Student: The target is a DUF6922 domain-containing protein from the Microgenomates group.

Target sequence: MRSSQNKIPPFLQGVLWSTKIENLDPRDDKIYIINQVLSYGSLSMIKWLFQTYPKETICDVFLHHPIKDYFPSRFNLVKNYLLKLENRNLDPKSYVKNIPRNFR

Starting nanobody, numbered sequentially along the chain: QVQLQESGGGLVQAGGSLRLSCAASGHTSSINASGWFRQAPGKEREFVGAINLRDGSTSYADSVKDRFTISRDNAKNTVYLEMNNLKPEDTAVYYCAAQRYSYDYPVKYSPTTYWGQGTQVTVSS

This is the structural model for those sequences.
């Protein structure tokens, strides 16, 4: 498995939960990896993400390949503080998972 | 069009055990993975554990690794979370999730994720 030698650290397995880490390629699976870490990752996982991918690449995935899995505070953190997109008009409906009333 | 229904939540004393169930219905044939997440009031959703439905492999958050076990019953389209040695910090709403990769385009490009409505687990000290 040639891709496994450039593999994703094992501590990410929990956030990249739908498949085994050794089956992921950081290049070919970047959209999955970036979206999962931005929406579910710990701060240390987010640090790894920005050390692994250029900020431009992370931003491109966030803007053009969104997932609808964010908690509202996480969406705000990623958009406005991590990616500095405070002046960009983004529709939260493309990012924020609807939270049933009994969760709040 | 996949519906997920959690059950088995409740109140339990610290040190106790619970088993949560996540029953899937609808178009379940392409579901590749199932996972459990939890959210305490005022906190972000946190990964608990997952199972790959193709090969049965499991993974867990460090905070639950020795205490929680995920299993499945394919005949019932149901995934379980067995929680042992529960602690007050395990108190949260627990959600199951299922992911489906689209095989019409690149397999790992953007999976579709389905979420349940959640079941409350409360661990008293």
């Amino acid at each position: 498995m040639r891709s496994s030698q450039n593999k994703i650290p094992p501590f990410l397995q929990g956030v990249l939960w739908s498949t085994k880490i050794e089956n992921l390629d950081p290049r070919d699976d970047k959209i999955y990896i970036i979206n999962q870490v931005l929406s579910y990752g710990s701060l240390s996982m987010i640090k790894w993400l920005f050390q692994t991918y250029p900020k431009e690449t992370i931003c491109d995935v966030f803007l053009h390949h969104p997932i609808k899995d964010y908690f509202p505070s996480r969406f705000n953190l990623v958009k406005n503080y991590l990616l500095k997109l405070e002046n960009r008009n983004l529709d939260p409906k493309s990012y924020v998972k609807n939270i049933p009333r009994n969760f709040r | 069009q996949v519906q997920l229904q959690e059950s088995g939540g409740g109140l339990v004393q610290a040190g106790g055990s619970l088993r949560l169930s996540c029953a899937a219905s609808g178009h379940t044939s392409s579901i590749n993975a199932s996972g459990w997440f939890r959210q305490a009031p005022g906190k972000e959703r946190e990964f608990v554990g997952a199972i790959n439905l193709r090969d049965g492999s499991t993974s867990y958050a460090d905070s639950v690794k020795d205490r929680f076990t995920i299993s499945r019953d394919n005949a019932k389209n149901t995934v379980y979370l067995e929680m042992n040695n529960l602690k007050p910090e395990d108190t949260a709403v627990y959600y199951c999730a299922a992911q489906r990769y689209s095989y019409d385009y690149p397999v790992k490009y953007s999976p579709t994720t389905y979420w349940g409505q959640g079941t409350q687990v409360t661990v008293s000290s």

Tutor: Every structure and outcome here is computed by a predictive model, not measured in an assay.

Student: The first trial is Lys108Thr/Pro111Tyr in CDR3. Is it predicted to improve on the starting sequence?

Tutor: The starting nanobody has no reliable pose, so neither old residue has known contacts. The variant is a large predicted improvement and becomes the parent sequence. Tyr111 lies against the target's Tyr32, Asn35 and Ile67 and hydrogen-bonds to Gln36, while Thr108 finds no consistent partner. A ring with a polar tip plausibly suits this mixed surface, though either mutation could contribute.

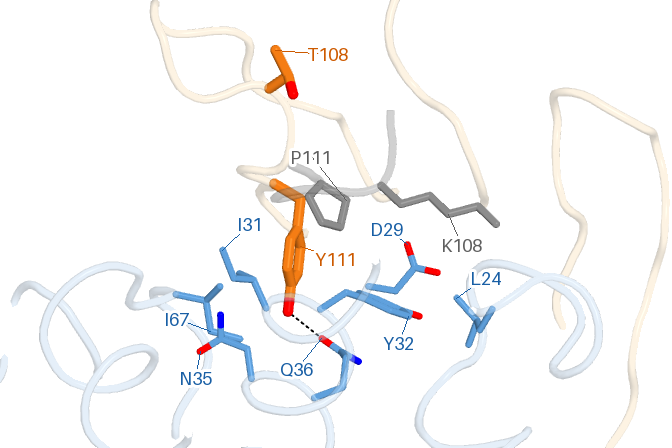
Pro111Tyr/Lys108Thr near target Tyr32, Asn35, Gln36 and Ile67, with old side chains gray, new ones orange and target residues blue. The close-ups each come from a single predicted structure, whose polar contacts are dashed; the description keeps to bonds found in a majority of the models.

Student: Binder Asn32, in CDR1, grazes target Ser18. Gln99, in CDR3, hydrogen-bonds to that serine and rests on Trp17. How does predicted affinity change with Asn32Gln/Gln99Trp?

Tutor: It falls sharply, and the model cannot place the binder with confidence. Tryptophan may be too bulky beside the target's own Trp17.

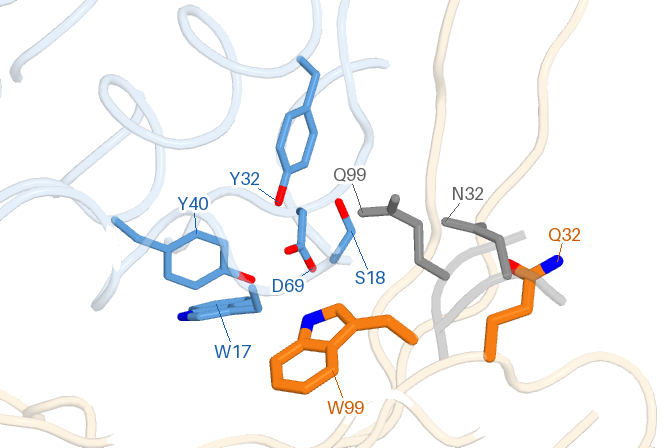
Gln99Trp/Asn32Gln with target Trp17, Ser18 and Tyr32.

Student: Ser59 in CDR2 contacts target Gln13, and Tyr109 in CDR3 contacts His65. Ser59Gly/Tyr109Asn: keep or toss?

Tutor: Toss; predicted binding is much worse. The binder shifts, Gly59 has no lasting contact, and Asn109 meets target Ile31. Framework Arg45 loses its hydrogen bond to target Tyr40, although the binder's Thr113 backbone gains one to Lys97. Shrinking both side chains may remove support for the pose.

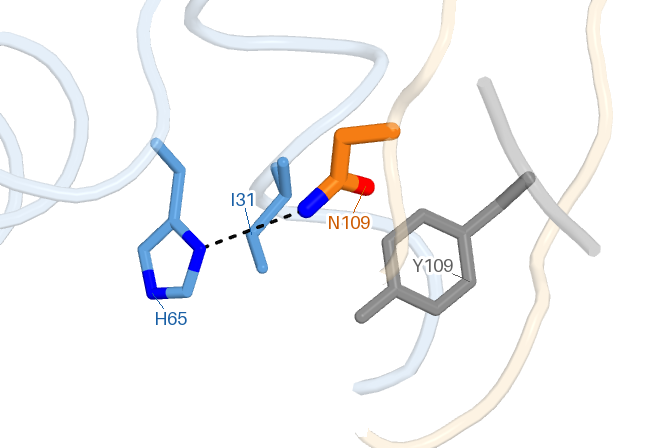
Tyr109Asn with target Ile31 and His65, the old binder overlaid on the new pose.

Student: Ser57 in CDR2 touches target Lys20, and Tyr111 has its contacts around Tyr32 and Gln36. What is Ser57Glu/Tyr111Met likely to do to binding?

Tutor: Likely diminish it greatly. Glu57 still touches Lys20, but Met111 retains only target Tyr32. Binder Arg45 and Trp115 lose hydrogen bonds to Tyr40 and Asp69, while Thr113 gains one to Asp69. I suspect methionine, which lacks tyrosine's broad face and hydroxyl.

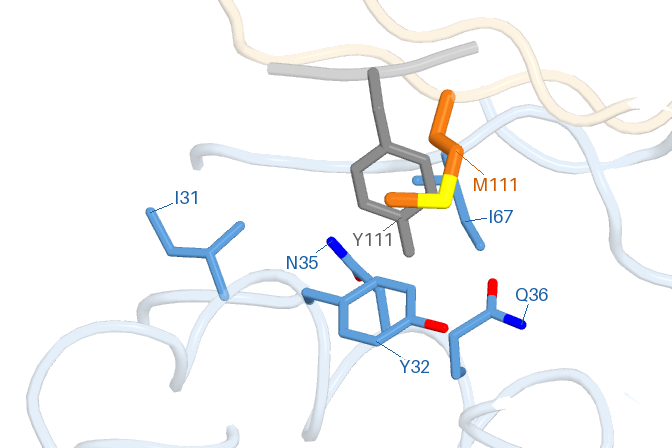
Tyr111Met with target Tyr32, Asn35, Gln36 and Ile67.

Student: Ala50 in CDR2 sits against target Trp17, and Tyr111 still bonds to Gln36. How should Ala50Val/Tyr111Gln rank against the parent sequence?

Tutor: Far below it in predicted binding, with no dependable pose. Glutamine can hydrogen-bond but cannot supply a ring's packing, and valine may crowd Trp17. Either could be responsible.

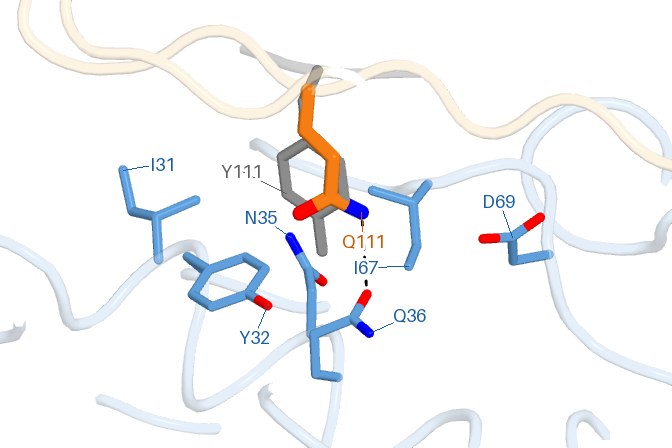
Tyr111Gln with target Tyr32, Asn35, Gln36 and Ile67.

Student: In CDR3, Ala97 rests on target Trp17, and Thr113 brushes Trp17 and Asp69. Is Ala97Met/Thr113Arg expected to keep, gain or lose binding?

Tutor: It is expected to lose a great deal, and its placement becomes uncertain. Arginine might seem a good partner for Asp69, but both replacements are much longer, and there may be little room around Trp17.

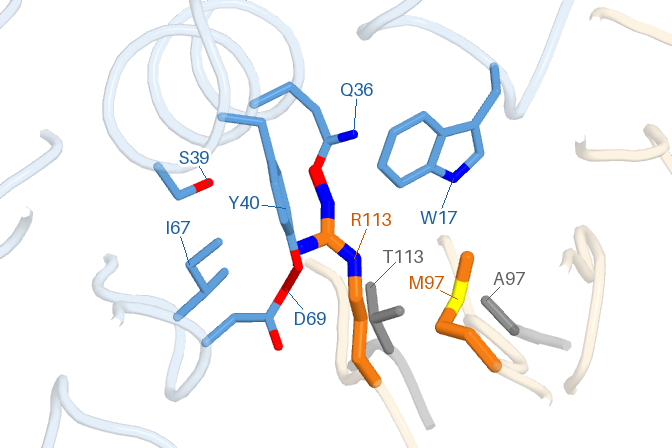
Thr113Arg/Ala97Met with target Trp17, Tyr40 and Asp69.

Student: Asn52 in CDR2 hydrogen-bonds to the backbone of target Ser18, while Tyr111 covers the patch by Ile67. Is Asn52His/Tyr111Leu a predicted improvement?

Tutor: No, a large step backward, without a trustworthy pose. Histidine may not reproduce the geometry of asparagine's bond, and leucine has no polar group to offer target Gln36.

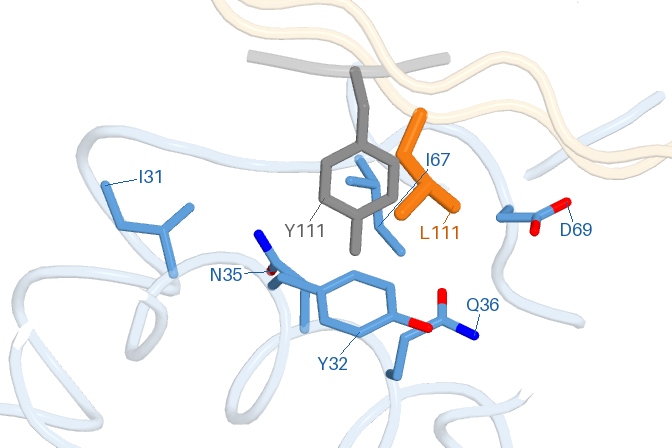
Tyr111Leu with target Tyr32, Asn35, Gln36 and Ile67.

Student: Ser34 in CDR1 only skims target Trp17, and Ala97 lies against it. What happens to predicted affinity with Ser34Ile/Ala97Val?

Tutor: It falls. Both new residues keep similar contact with Trp17, yet binder Arg45 and Trp115 lose their hydrogen bonds to target Tyr40 and Asp69. Perhaps the branched side chains nudge the framework away; the local contacts alone don't explain it.

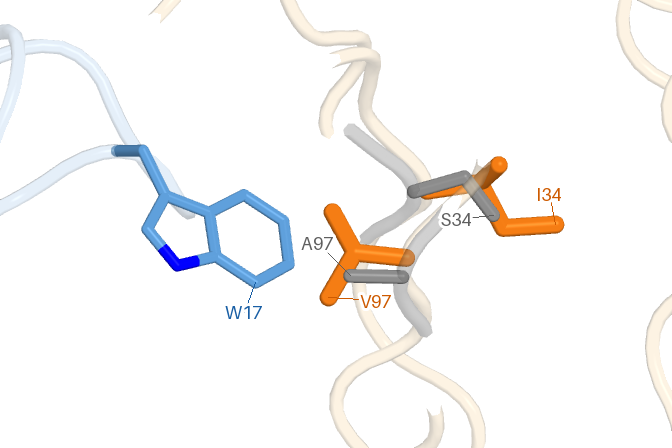
Ala97Val/Ser34Ile with target Trp17.

Student: Again Ser34 skims target Trp17, while Gln99 touches it and bonds to Ser18. Keep or toss Ser34Asn/Gln99Ile?

Tutor: Keep; predicted binding improves, and this becomes the parent sequence. Asn34 remains marginal. Ile99 gives up the hydrogen bond but nestles against target Trp17, Ser18 and Tyr32. A compact hydrophobic side chain probably suits the space between those aromatic residues, though its effect isn't isolated.

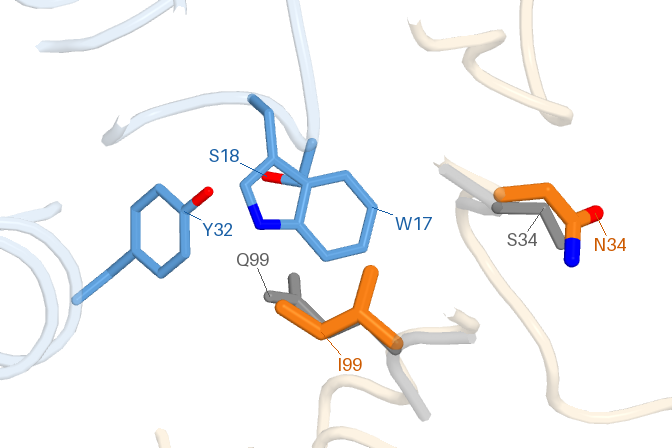
Gln99Ile/Ser34Asn with target Trp17, Ser18 and Tyr32.

Student: Ala33 in CDR1 contacts target Ser18, and Ser57 contacts Lys20. What is Ala33Ser/Ser57Gln likely to do?

Tutor: Likely nothing much, so the parent sequence stays. Both keep their contacts, and Ser33 adds a hydrogen bond to the Ser18 backbone, Gln57 one to target Asn23. Binder Tyr101, however, loses its bond to Ser18. The changes may cancel, particularly as new polar contacts must replace bonds to water.

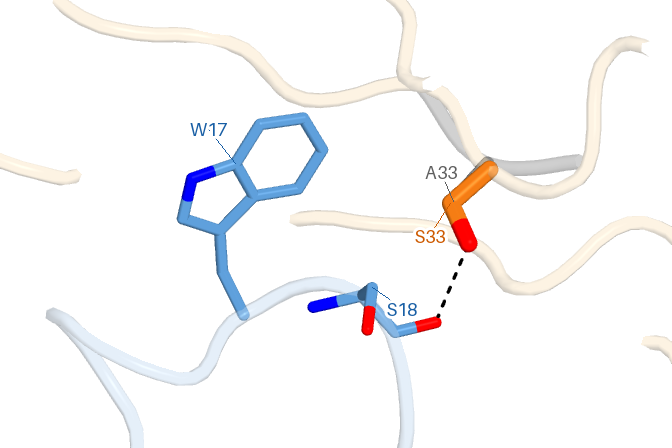
Ala33Ser with target Trp17 and Ser18.

Student: Ile99 touches target Trp17, Ser18 and Tyr32, and Tyr101 in CDR3 leans on Ser18 and hydrogen-bonds to it. Where should Ile99Phe/Tyr101Phe rank?

Tutor: Far below the parent sequence in the predictions, with no convincing pose. A ring at 99 may not fit, echoing the tryptophan trial. This pair alone can't tell us whether the hydroxyl at 101 matters.

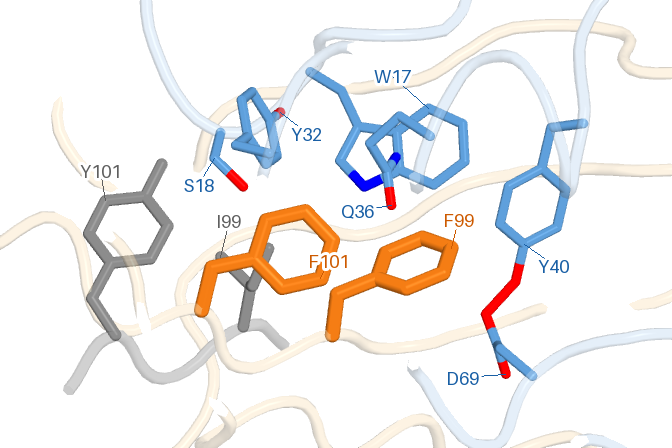
Tyr101Phe/Ile99Phe with target Trp17, Ser18 and Tyr32.

Student: Tyr109 now just brushes target Ile31 and Tyr32. Tyr111 contacts Tyr32, Asn35 and Ile67, and bonds to Gln36. Should Tyr109Phe/Tyr111Arg keep, gain or lose binding?

Tutor: It is predicted to lose heavily. The pose moves and Phe109 has no stable contact. Arg111 keeps target Tyr32 and the Gln36 bond, but not Asn35 or Ile67. Target Asp69 also trades its bond with binder Trp115 for bonds with Thr113. Hydrogen bonding at 111 seems insufficient without the ring's coverage.

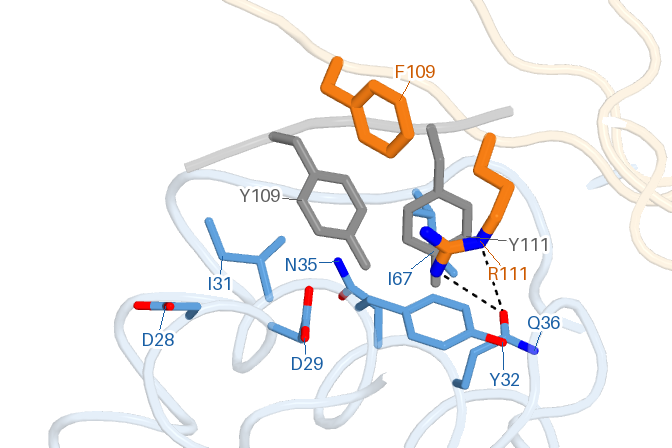
Tyr111Arg/Tyr109Phe with target Ile31, Tyr32, Asn35, Gln36 and Ile67.

Student: Ala33 sits on target Ser18, and Ile99 reaches Trp17, Ser18 and Tyr32. Is Ala33Ile/Ile99Val predicted to be an improvement?

Tutor: No, a big step backward, and the model settles on no pose. Position 33 accepted serine but may lack room for isoleucine, while valine may underfill the space at 99.

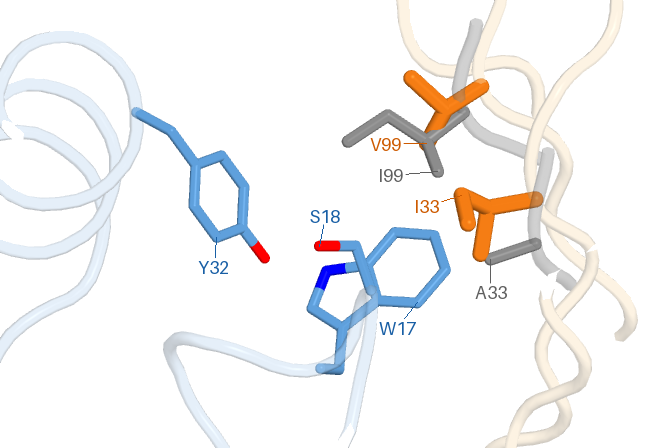
Ile99Val/Ala33Ile with target Trp17, Ser18 and Tyr32.

Student: Ala50 meets target Trp17, and Ser59 meets Gln13. Describe the change in predicted affinity from Ala50Gln/Ser59Tyr.

Tutor: It drops steeply, although both new residues keep those partners. Binder Tyr101 gains contact with target Tyr32, while Ser57 loses Lys20. Extra bulk might lift CDR2 away, but the contacts don't clearly account for so large a drop.

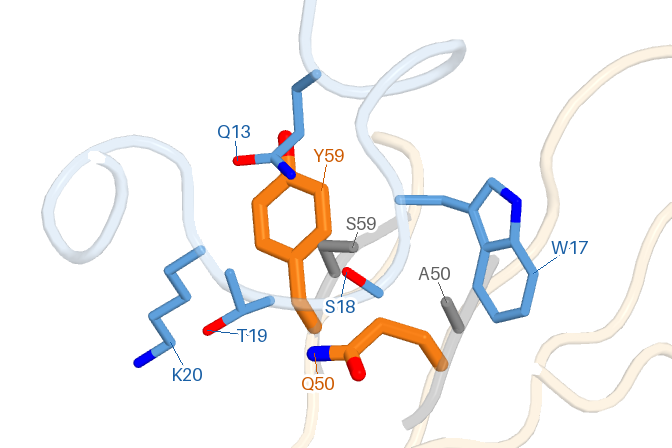
Ala50Gln/Ser59Tyr with target Gln13, Trp17 and Lys20.

Student: Binder Asn32 now has no regular contact, and Ile99 lies among target Trp17, Ser18 and Tyr32. Asn32Ser/Ile99Arg: keep or toss?

Tutor: Toss; predicted binding worsens greatly. Ser32 stays uninvolved. Arg99 touches Trp17 and hydrogen-bonds to Ser18 but loses target Tyr32, and binder Tyr111 loses Asn35. Glutamine made similar contacts at 99, so arginine's length and charge are the likelier problem.

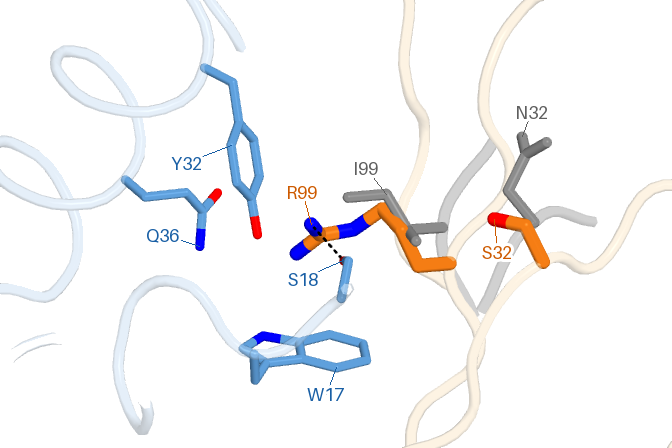
Ile99Arg/Asn32Ser with target Trp17, Ser18 and Tyr32.

Student: Tyr101 touches and bonds to target Ser18, and Tyr109 grazes Ile31 and Tyr32. What is Tyr101Phe/Tyr109Leu likely to do to binding?

Tutor: Likely enhance it, so both mutations are kept. Phe101 loses the hydrogen bond but rests against target Ser18 and Tyr32, while Leu109 lightly touches Ile31 and His65. Binder Pro106 now meets target Asp28, and Thr108 forms a backbone-to-backbone hydrogen bond with Asp28 and also bonds to Asp29. CDR3 seems to settle more closely, through either mutation or both. This also points to Phe99 as the trouble in the earlier Ile99Phe/Tyr101Phe pair.

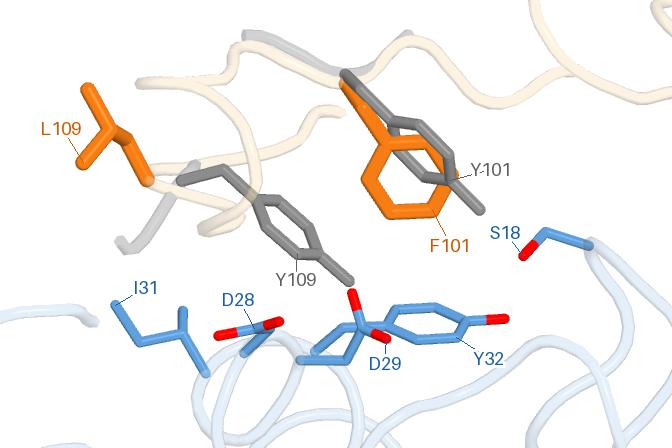
Tyr101Phe/Tyr109Leu with target Ser18, Asp28, Asp29, Ile31 and Tyr32.

Student: Which design is best overall?

Tutor: That one, carrying Ser34Asn/Gln99Ile/Tyr101Phe/Lys108Thr/Tyr109Leu/Pro111Tyr. Its predicted binding is far better than the start's, and its modelled interface is confident.

Final sequence: QVQLQESGGGLVQAGGSLRLSCAASGHTSSINANGWFRQAPGKEREFVGAINLRDGSTSYADSVKDRFTISRDNAKNTVYLEMNNLKPEDTAVYYCAAIRFSYDYPVTLSYTTYWGQGTQVTVSS

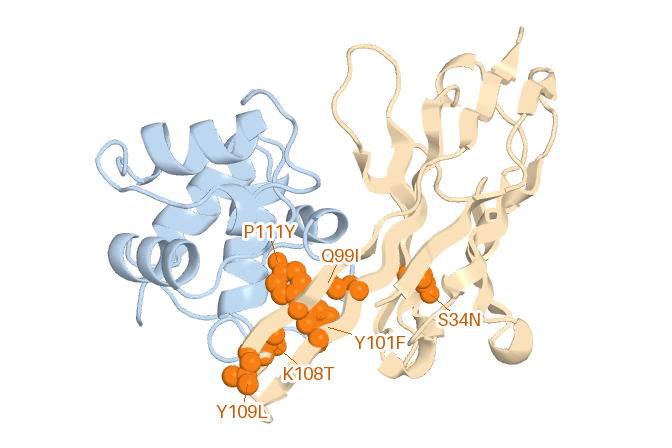
The final complex, with the target pale blue, the binder pale orange and side chains that differ from the start as orange spheres.

Student: What does this target want from a binder?

Tutor: The predictions favor a snug hydrophobic pocket for target Trp17, built from the binder's framework Phe37 and Phe47, small alanines at 50 and 97, and isoleucine at 99. Around target Ser18, they favor a small residue at 33, Asn52 for the backbone bond, and Phe101, which also reaches Tyr32.

They favor tyrosine at 111, with its ring against target Tyr32, Asn35 and Ile67 and a hydrogen bond to Gln36. At the edges, binder Pro106, Val107 and Thr108 engage Asp28, with Thr108 also bonding to Asp29. Residues 57 to 59 meet Lys20 and Gln13, and Trp115 bonds to Asp69.

The predictions disfavor added bulk at 50 or 97, a ring, a charge or the smaller valine at 99, and every replacement tried for Tyr111. Extra hydrogen bonds alone bring no dependable gain. Because the mutations come in pairs, each of these single-position preferences remains an inference.